# Side-chain swaps in a minibinder against YceD

The target is the large ribosomal RNA subunit accumulation protein YceD, from unclassified Betaproteobacteria.

Target sequence: MFARAVIDSLEFARTEQTLEGNVPVPDLARLRDSLHDALGRVDVVVRGGKDAQRRPILRVDVAGELHLECQRCLGRLDFPLRLSNSLLLASQAEADSGAFDDMEADWIVASPELDLMALVEDEIILSLPYAPRHAEGQCEQGGARDRDDGGASPFAKLAALKRDDH

Starting binder, the first template: QREVERILKLIIPKIHVLLKRRGHTKAKIIIIIKKFKDDEDIEEILEMLAKQTTSKRIKAIFEYIWEVFEEFRKEERKKQ

Backbone model:
């Protein structure tokens, strides 16, 4: 469905093109270390356009569900993925000079051969929790909790690790 | 312990994306990641990266990565 894997980013933005795809999770290879399993699919929409200052942007929308690996119990964590982000298209000279470093908006270097799957993977990677875990008390009771000393998860769990309860 | 190494493995792809967007070549990205692994002064590296952006999302990611690496180094010193 992502029939066009490579685009000219500035032309795509100028002509306000849209590409959509339903992407199998196994095709998102760089997510592998975060996943419990690669079952499922995500819906992706990439739109070209301009921001309020008429600067070229790409809008990336992803929706679906990922099966992440819980860092507390190592079991399956059903993670509803819903992201939407706008990316300014900077020239290489603008990137090198730091012209956009003072802006709050995200940006990427414009490319005449932008790999759309790589862009989508990048956005998903940045959106994932740093250390995904089930809500308190929601981990599977299948013994994984016992195996991890209760502390393989995010920074909140690093305090538990530092108490030497290992 | 293996758990801290697992958390760092989850963070490295985020570091890769952030460095790529800064116009760094892949070779420079590899060198910076290698410095993390070789116990170089990660604070200087993260400060350099954080100063190059005012994006709130990207800055928050850098601050989180810094906190993870700081805790990781504290645990490594405790083992030695």

All structures and binding effects here are model predictions, and experiments might show something different.

1. Q52S, in the binder's helix 3, is predicted to be neutral. Q52 only grazes the target's D101, and the shorter serine makes no lasting contact, so there seems to be little to lose here. The template is unchanged.

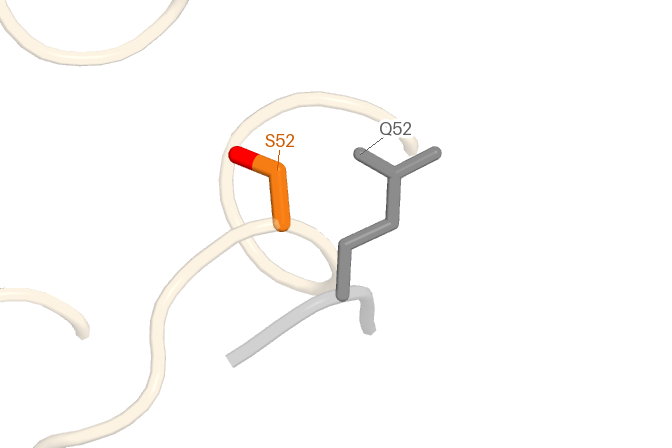
Q52S with the old binder laid onto the new pose; close-ups show old side chains in gray, new ones in orange and target residues in blue, though none is near enough to draw here. Dashes in these pictures mark polar contacts in a single prediction; the description keeps to bonds found in a majority of the models.

2. I61F, in helix 4, leaves predicted binding about the same. I61 rests against the target's L126 and Y130, whereas phenylalanine, in a shifted pose, meets only Y130. Either hydrophobic side chain appears acceptable, and the template keeps isoleucine.

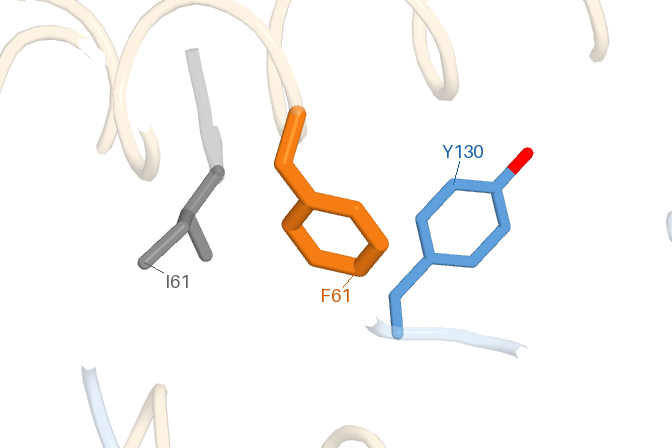
I61F beside the target's Y130, with the old binder laid onto the new pose.

3. R21Y, in helix 1, is predicted to be deleterious. R21 lies against the target's I108 and forms a salt bridge with its E123. Tyrosine has no positive charge to offer that glutamate, which may be the problem, but the variant cannot be placed reliably on the target. R21 stays.

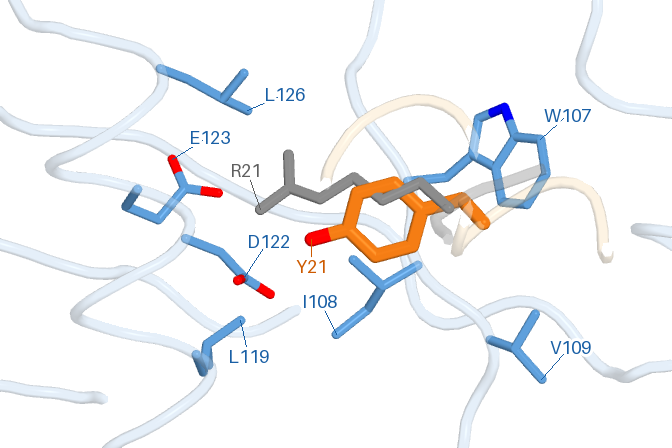
R21Y with target residues including I108, D122, E123 and L126.

4. Combining L10Y in helix 1 with R57Y and V68Y in helix 4 gives weaker predicted binding. The pose shifts, and Y10 keeps leucine's contacts with the target's S34 and Q71, adds Y130 and P132, and hydrogen-bonds to the backbone of S34 and E69. Y68 reaches the target's Y130 and A131, where valine had no steady partner. Y57, however, gives up arginine's salt bridges to the target's D106 and E123 and its packing against L126. That loss may outweigh the new contacts, though no swap is tested alone. None is kept.

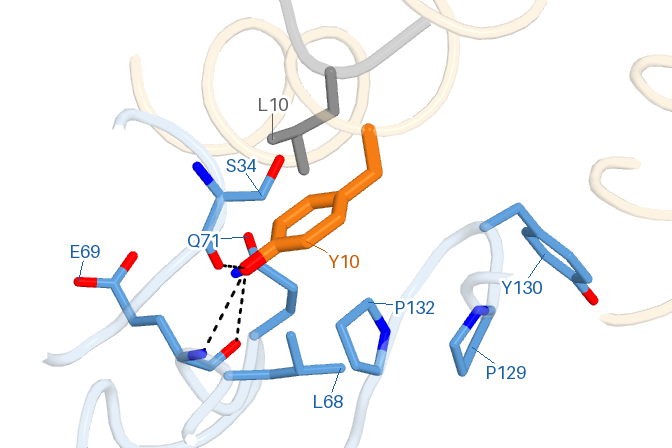
L10Y with target residues including S34, E69, Q71, Y130 and P132.

5. The variant with R6Y, L10Q and R21Y, all in helix 1, is expected to be a weaker binder. In the template, R6 hydrogen-bonds to the target's Q71 and touches L74, while L10 sits against S34 and Q71. The variant's position is too uncertain to read new contacts. R21Y was already unfavorable alone, so this says little about the other two swaps, and all are dropped.

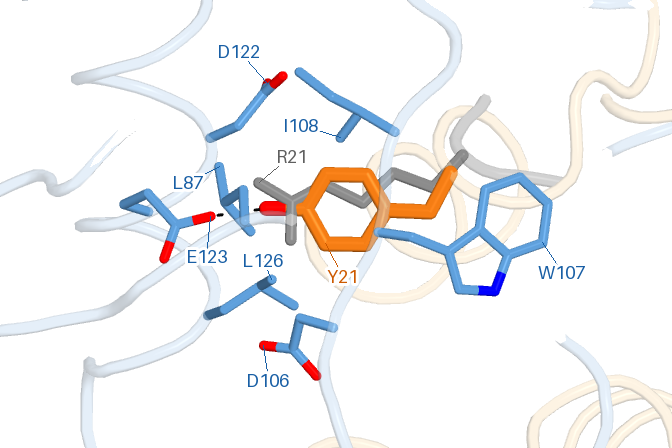
R21Y with target residues including W107, I108, E123 and L126.

6. K56R, in helix 4, is predicted to be neutral. Lysine and arginine both lie against the target's E104 and form a salt bridge with it, so either long, positive side chain seems to serve. The template retains lysine.

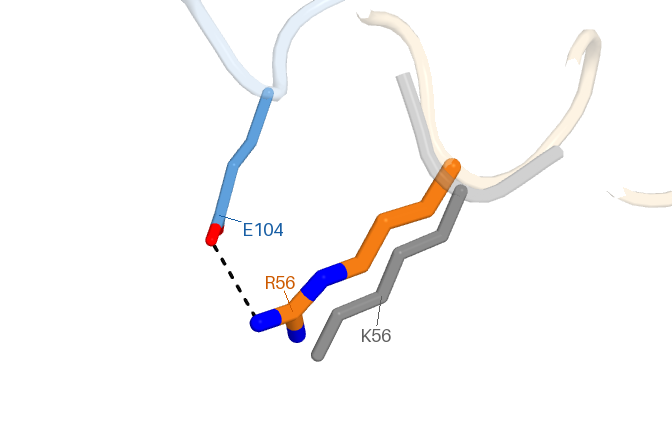
K56R beside the target's E104.

7. With V17T in helix 1, predicted binding is weaker. V17 nestles against the target's D122, I125 and L126. Threonine has a similar shape but replaces a methyl group with a hydroxyl, which probably suits this largely nonpolar patch poorly. No dependable pose emerges to check this, and valine stays.

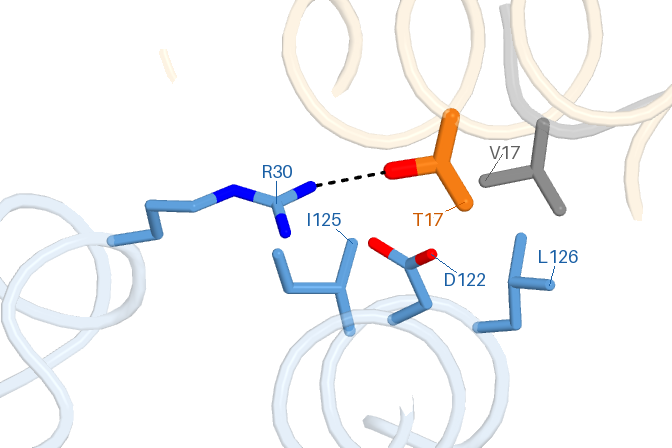
V17T with the target's R30, D122, I125 and L126.

8. E3Q, near the start of helix 1, has no clear effect on predicted binding. E3 touches the target's A152, while Q3 only brushes Q71 in a shifted pose. Neither the negative charge nor the A152 contact appears important. The swap is not kept.

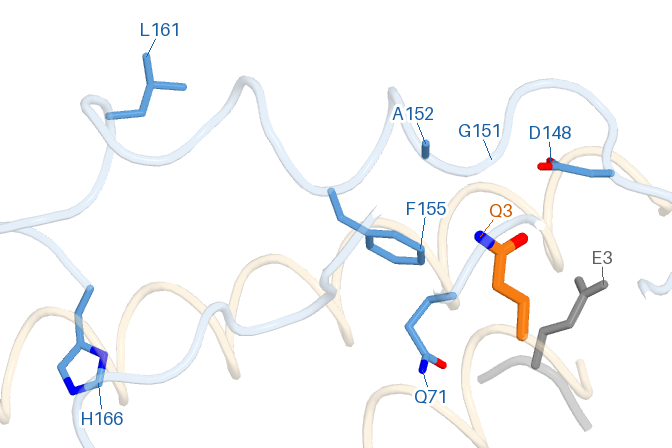
E3Q with target residues including Q71, A152 and F155.

9. T53A, in the loop before helix 4, is predicted to be beneficial. T53 scarcely reaches the target's D101 and alanine has no steady partner, so direct contacts do not explain the gain. Next door, the binder's T54 loses contact with the target's D102 and a hydrogen bond to the M103 backbone, but now meets W107. The binder's F72 also reaches the target's F155. The smaller residue may let the loop settle differently. This variant becomes the template.

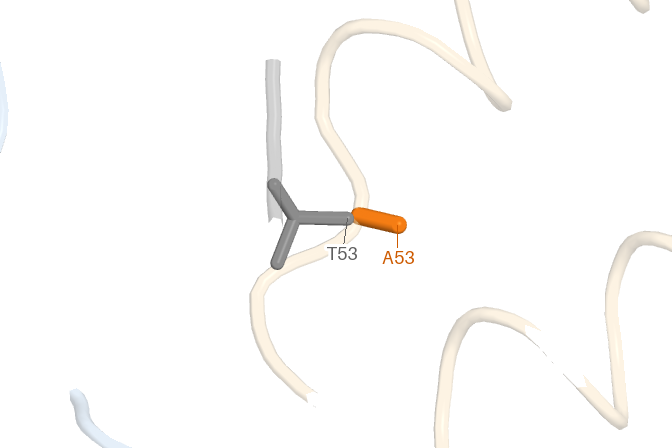
T53A with the old binder laid onto the new pose and no target residue near enough to draw.

10. Together, L10W in helix 1, T54K in the loop and E76K in helix 4 give stronger predicted binding. Tryptophan keeps leucine's contacts with the target's S34 and Q71, spreads onto L68, L128, A131 and P132, and hydrogen-bonds to Q71. K54 trades the target's W107 for D101 and D102, acidic neighbors that should suit lysine. Position 76 has no steady contact before or after. The binder's R6 and K9 also gain salt bridges to the target's D146 and E69, respectively. The broad indole ring is a plausible contributor, but the swaps' effects cannot be separated. All three enter the template.

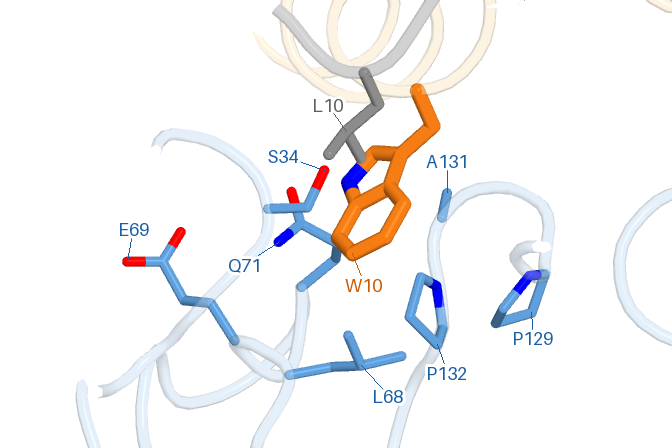
L10W with target residues including S34, L68, Q71, A131 and P132.

11. R21L is predicted to be strongly deleterious. Leucine preserves the packing against the target's I108 but cannot form the salt bridge with E123. The binder's R6 also loses its bridge to the target's D146, and R57 its hydrogen bond to S127. As with tyrosine, nonpolar bulk seems a poor substitute for charge, and R21 remains.

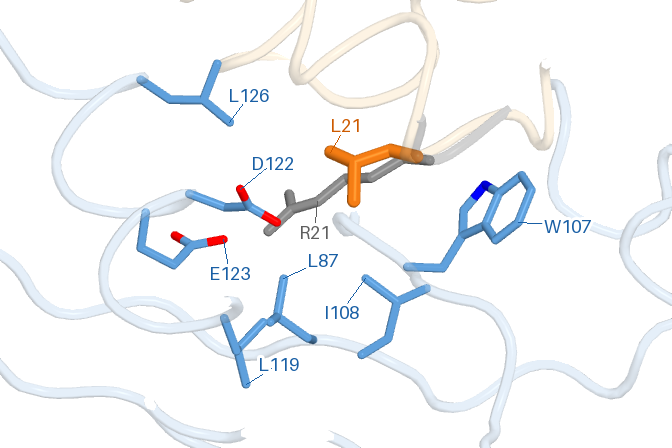
R21L with target residues including L87, I108, E123 and L126.

12. The P13E variant, altered in helix 1, is expected to be a stronger binder. Both residues only skim the target's I125, so the benefit is probably indirect: proline disrupts a helix's backbone hydrogen bonding, whereas glutamate fits a helix well. The pose shifts, and the binder's R6 and W10 gain hydrogen bonds to the backbone of the target's Y130 and P129, respectively. R6 no longer pairs with the target's D146 in this comparison, and the binder's K9 moves its salt bridge from E69 to D33. P13E joins the template.

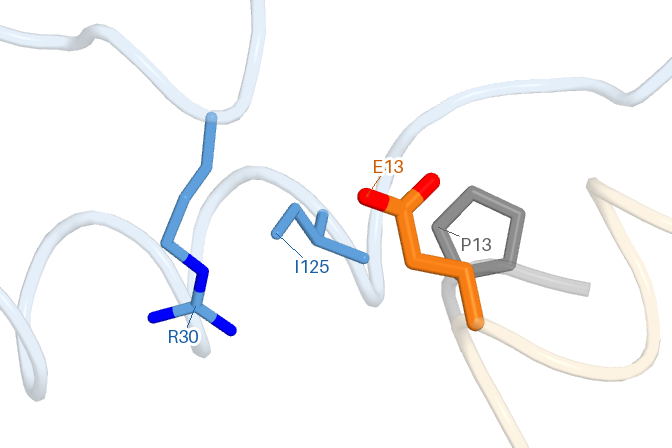
P13E with the target's R30 and I125.

13. K54R and S55N in the loop, with R57V in helix 4, make predicted binding much weaker. In the template, K54 touches the target's D102 and E104, S55 sits against A105 and D106, and R57 touches N85 while forming salt bridges with D106 and E123. The variant finds no trustworthy placement. Removing the charge at 57 is a likely cause, consistent with variant 4, though the loop swaps may contribute. The template stands.

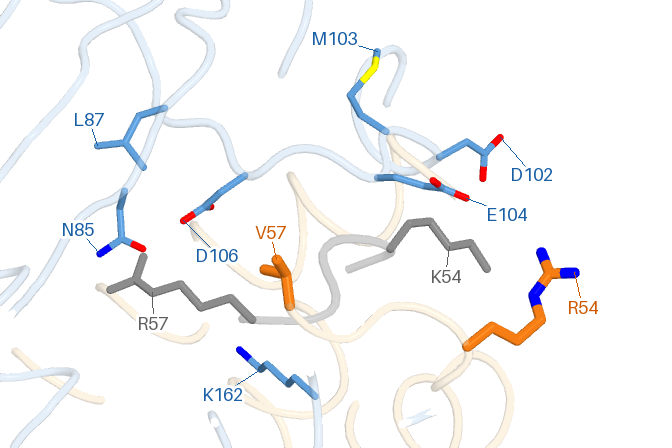
R57V and K54R laid onto the earlier design's pose, with target residues including N85, D102, E104 and D106.

14. R21Q is expected to give a much weaker binder. Glutamine keeps the packing against the target's I108 and the backbone-to-backbone hydrogen bond with V109, and it even hydrogen-bonds to E123. What disappears is the salt bridge. With aromatic, aliphatic and neutral polar replacements all faring worse, positive charge looks like the important feature here. Arginine is retained.

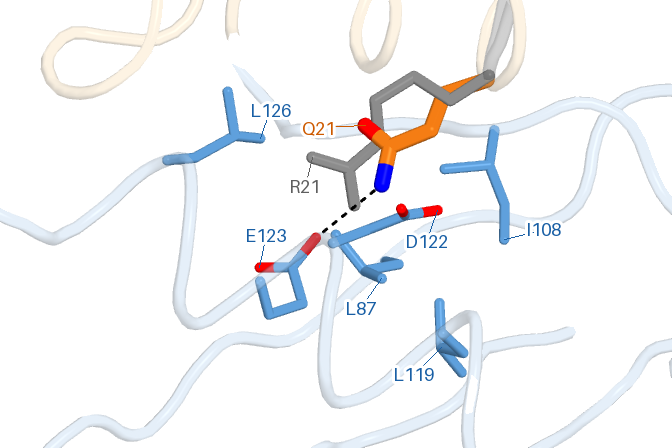
R21Q with target residues including I108, D122, E123 and L126.

15. L18V, in helix 1, is predicted to be strongly deleterious. L18 packs against the target's L126, which the shorter valine hardly reaches. New contacts from the binder's K14, K54 and S55 do not compensate. The position appears to need leucine's reach as well as its hydrophobicity, and valine is also less favorable in a helix. L18 stays.

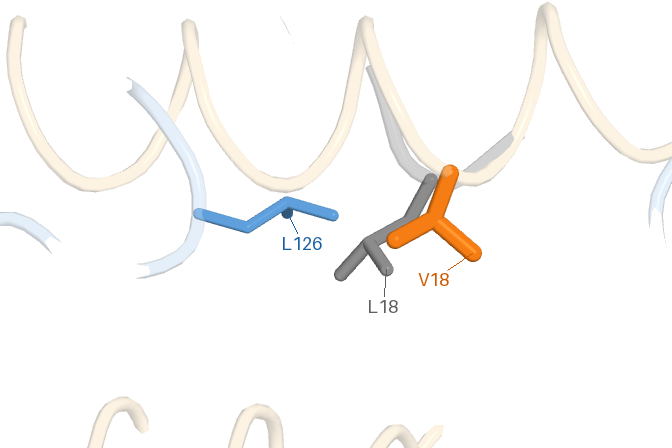
L18V beside the target's L126.

16. With V4R and R21Q in helix 1 and A50I in helix 3, predicted binding is much weaker. Positions 4 and 50 have no lasting target contact in either form. Q21 again replaces the salt bridge to the target's E123 with a hydrogen bond, and the binder's R6 loses its bond to the target's Y130 backbone. R21Q alone caused a large drop, so it could account for this one. Nothing is carried forward.

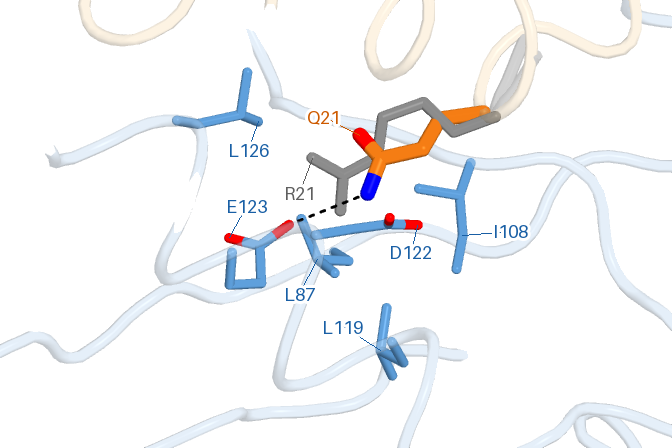
R21Q with target residues including L87, I108, L119 and E123.

17. The combination of R22M in helix 1, S55V in the loop and Y64E in helix 4 is predicted to be strongly deleterious. R22 lies against the target's W107 and hydrogen-bonds to its backbone, while methionine makes only glancing contact. V55 keeps serine's contacts with the target's A105 and D106. Y64 covers the target's P129 and Y130 and hydrogen-bonds to the Y130 backbone, whereas glutamate hardly meets Y130. Losing hold near these two aromatic residues could explain the drop, but the blame cannot be assigned to one swap. The template is unchanged.

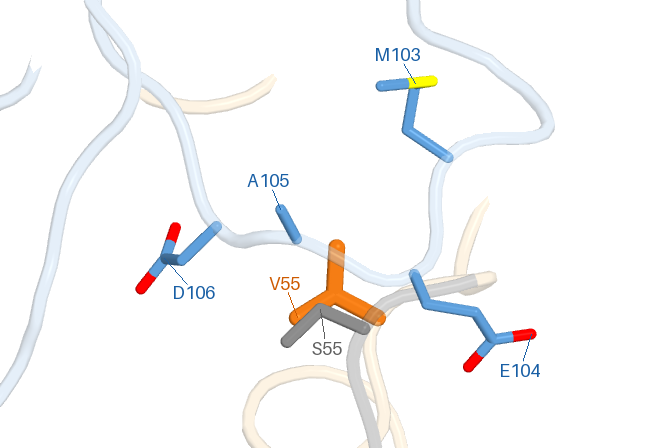
S55V with the target's M103, E104, A105 and D106.

18. V17R is expected to make a much weaker binder. In this template, V17 fits against the target's D122 and L126. Arginine could in principle pair with D122, yet the variant has no convincing pose. Taken with V17T, this suggests a preference for a compact, nonpolar side chain. Valine is kept.

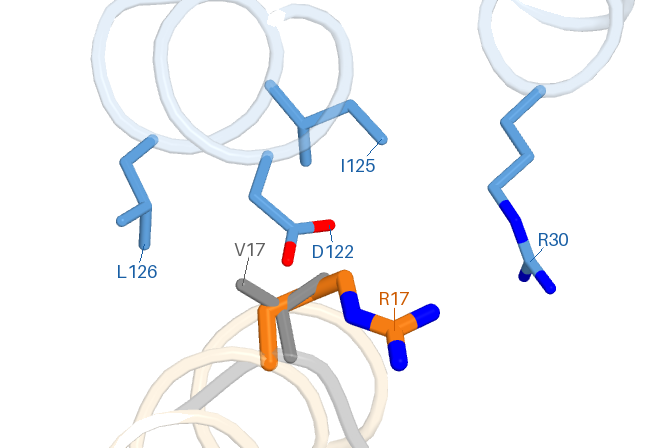
V17R with the target's R30, D122, I125 and L126.

The best design is variant 12, which carries L10W, P13E, T53A, T54K and E76K. Its predicted binding is much stronger than that of the starting binder, and its interface is modelled with confidence.

Final binder: QREVERILKWIIEKIHVLLKRRGHTKAKIIIIIKKFKDDEDIEEILEMLAKQAKSKRIKAIFEYIWEVFEEFRKEKRKKQ

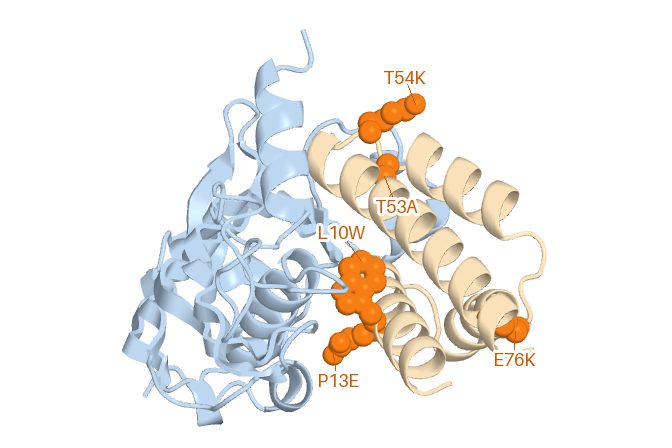
The final complex, with the target in pale blue, the binder in pale orange and the side chains that differ from the start as orange spheres.

For this target, the predictions favor nonpolar packing around its I125 and L126, alongside positive charge facing its acidic residues. The clearest preferences are in the binder's helix 1: compact valine at 17 and longer leucine at 18 against the target's L126, and arginine at 21 to pair with E123. The binder's R57, which bridges the target's D106 and E123, also looks worth keeping, although it was changed only in combinations. At 56, lysine and arginine serve equally well.

Around the target's P129 and Y130, the favored design places the binder's W10 and Y64, with R6, W10 and K14 hydrogen-bonding to the target's backbone in or beside that loop. The binder's R22 holds the target's W107. These positions rest on combined swaps or modelled contacts alone, so they are less certain. Away from direct contact, the predictions prefer glutamate to proline at 13 and alanine to threonine at 53. They argue against removing the charge at 21, shortening the side chain at 18, or putting a polar or charged residue at 17.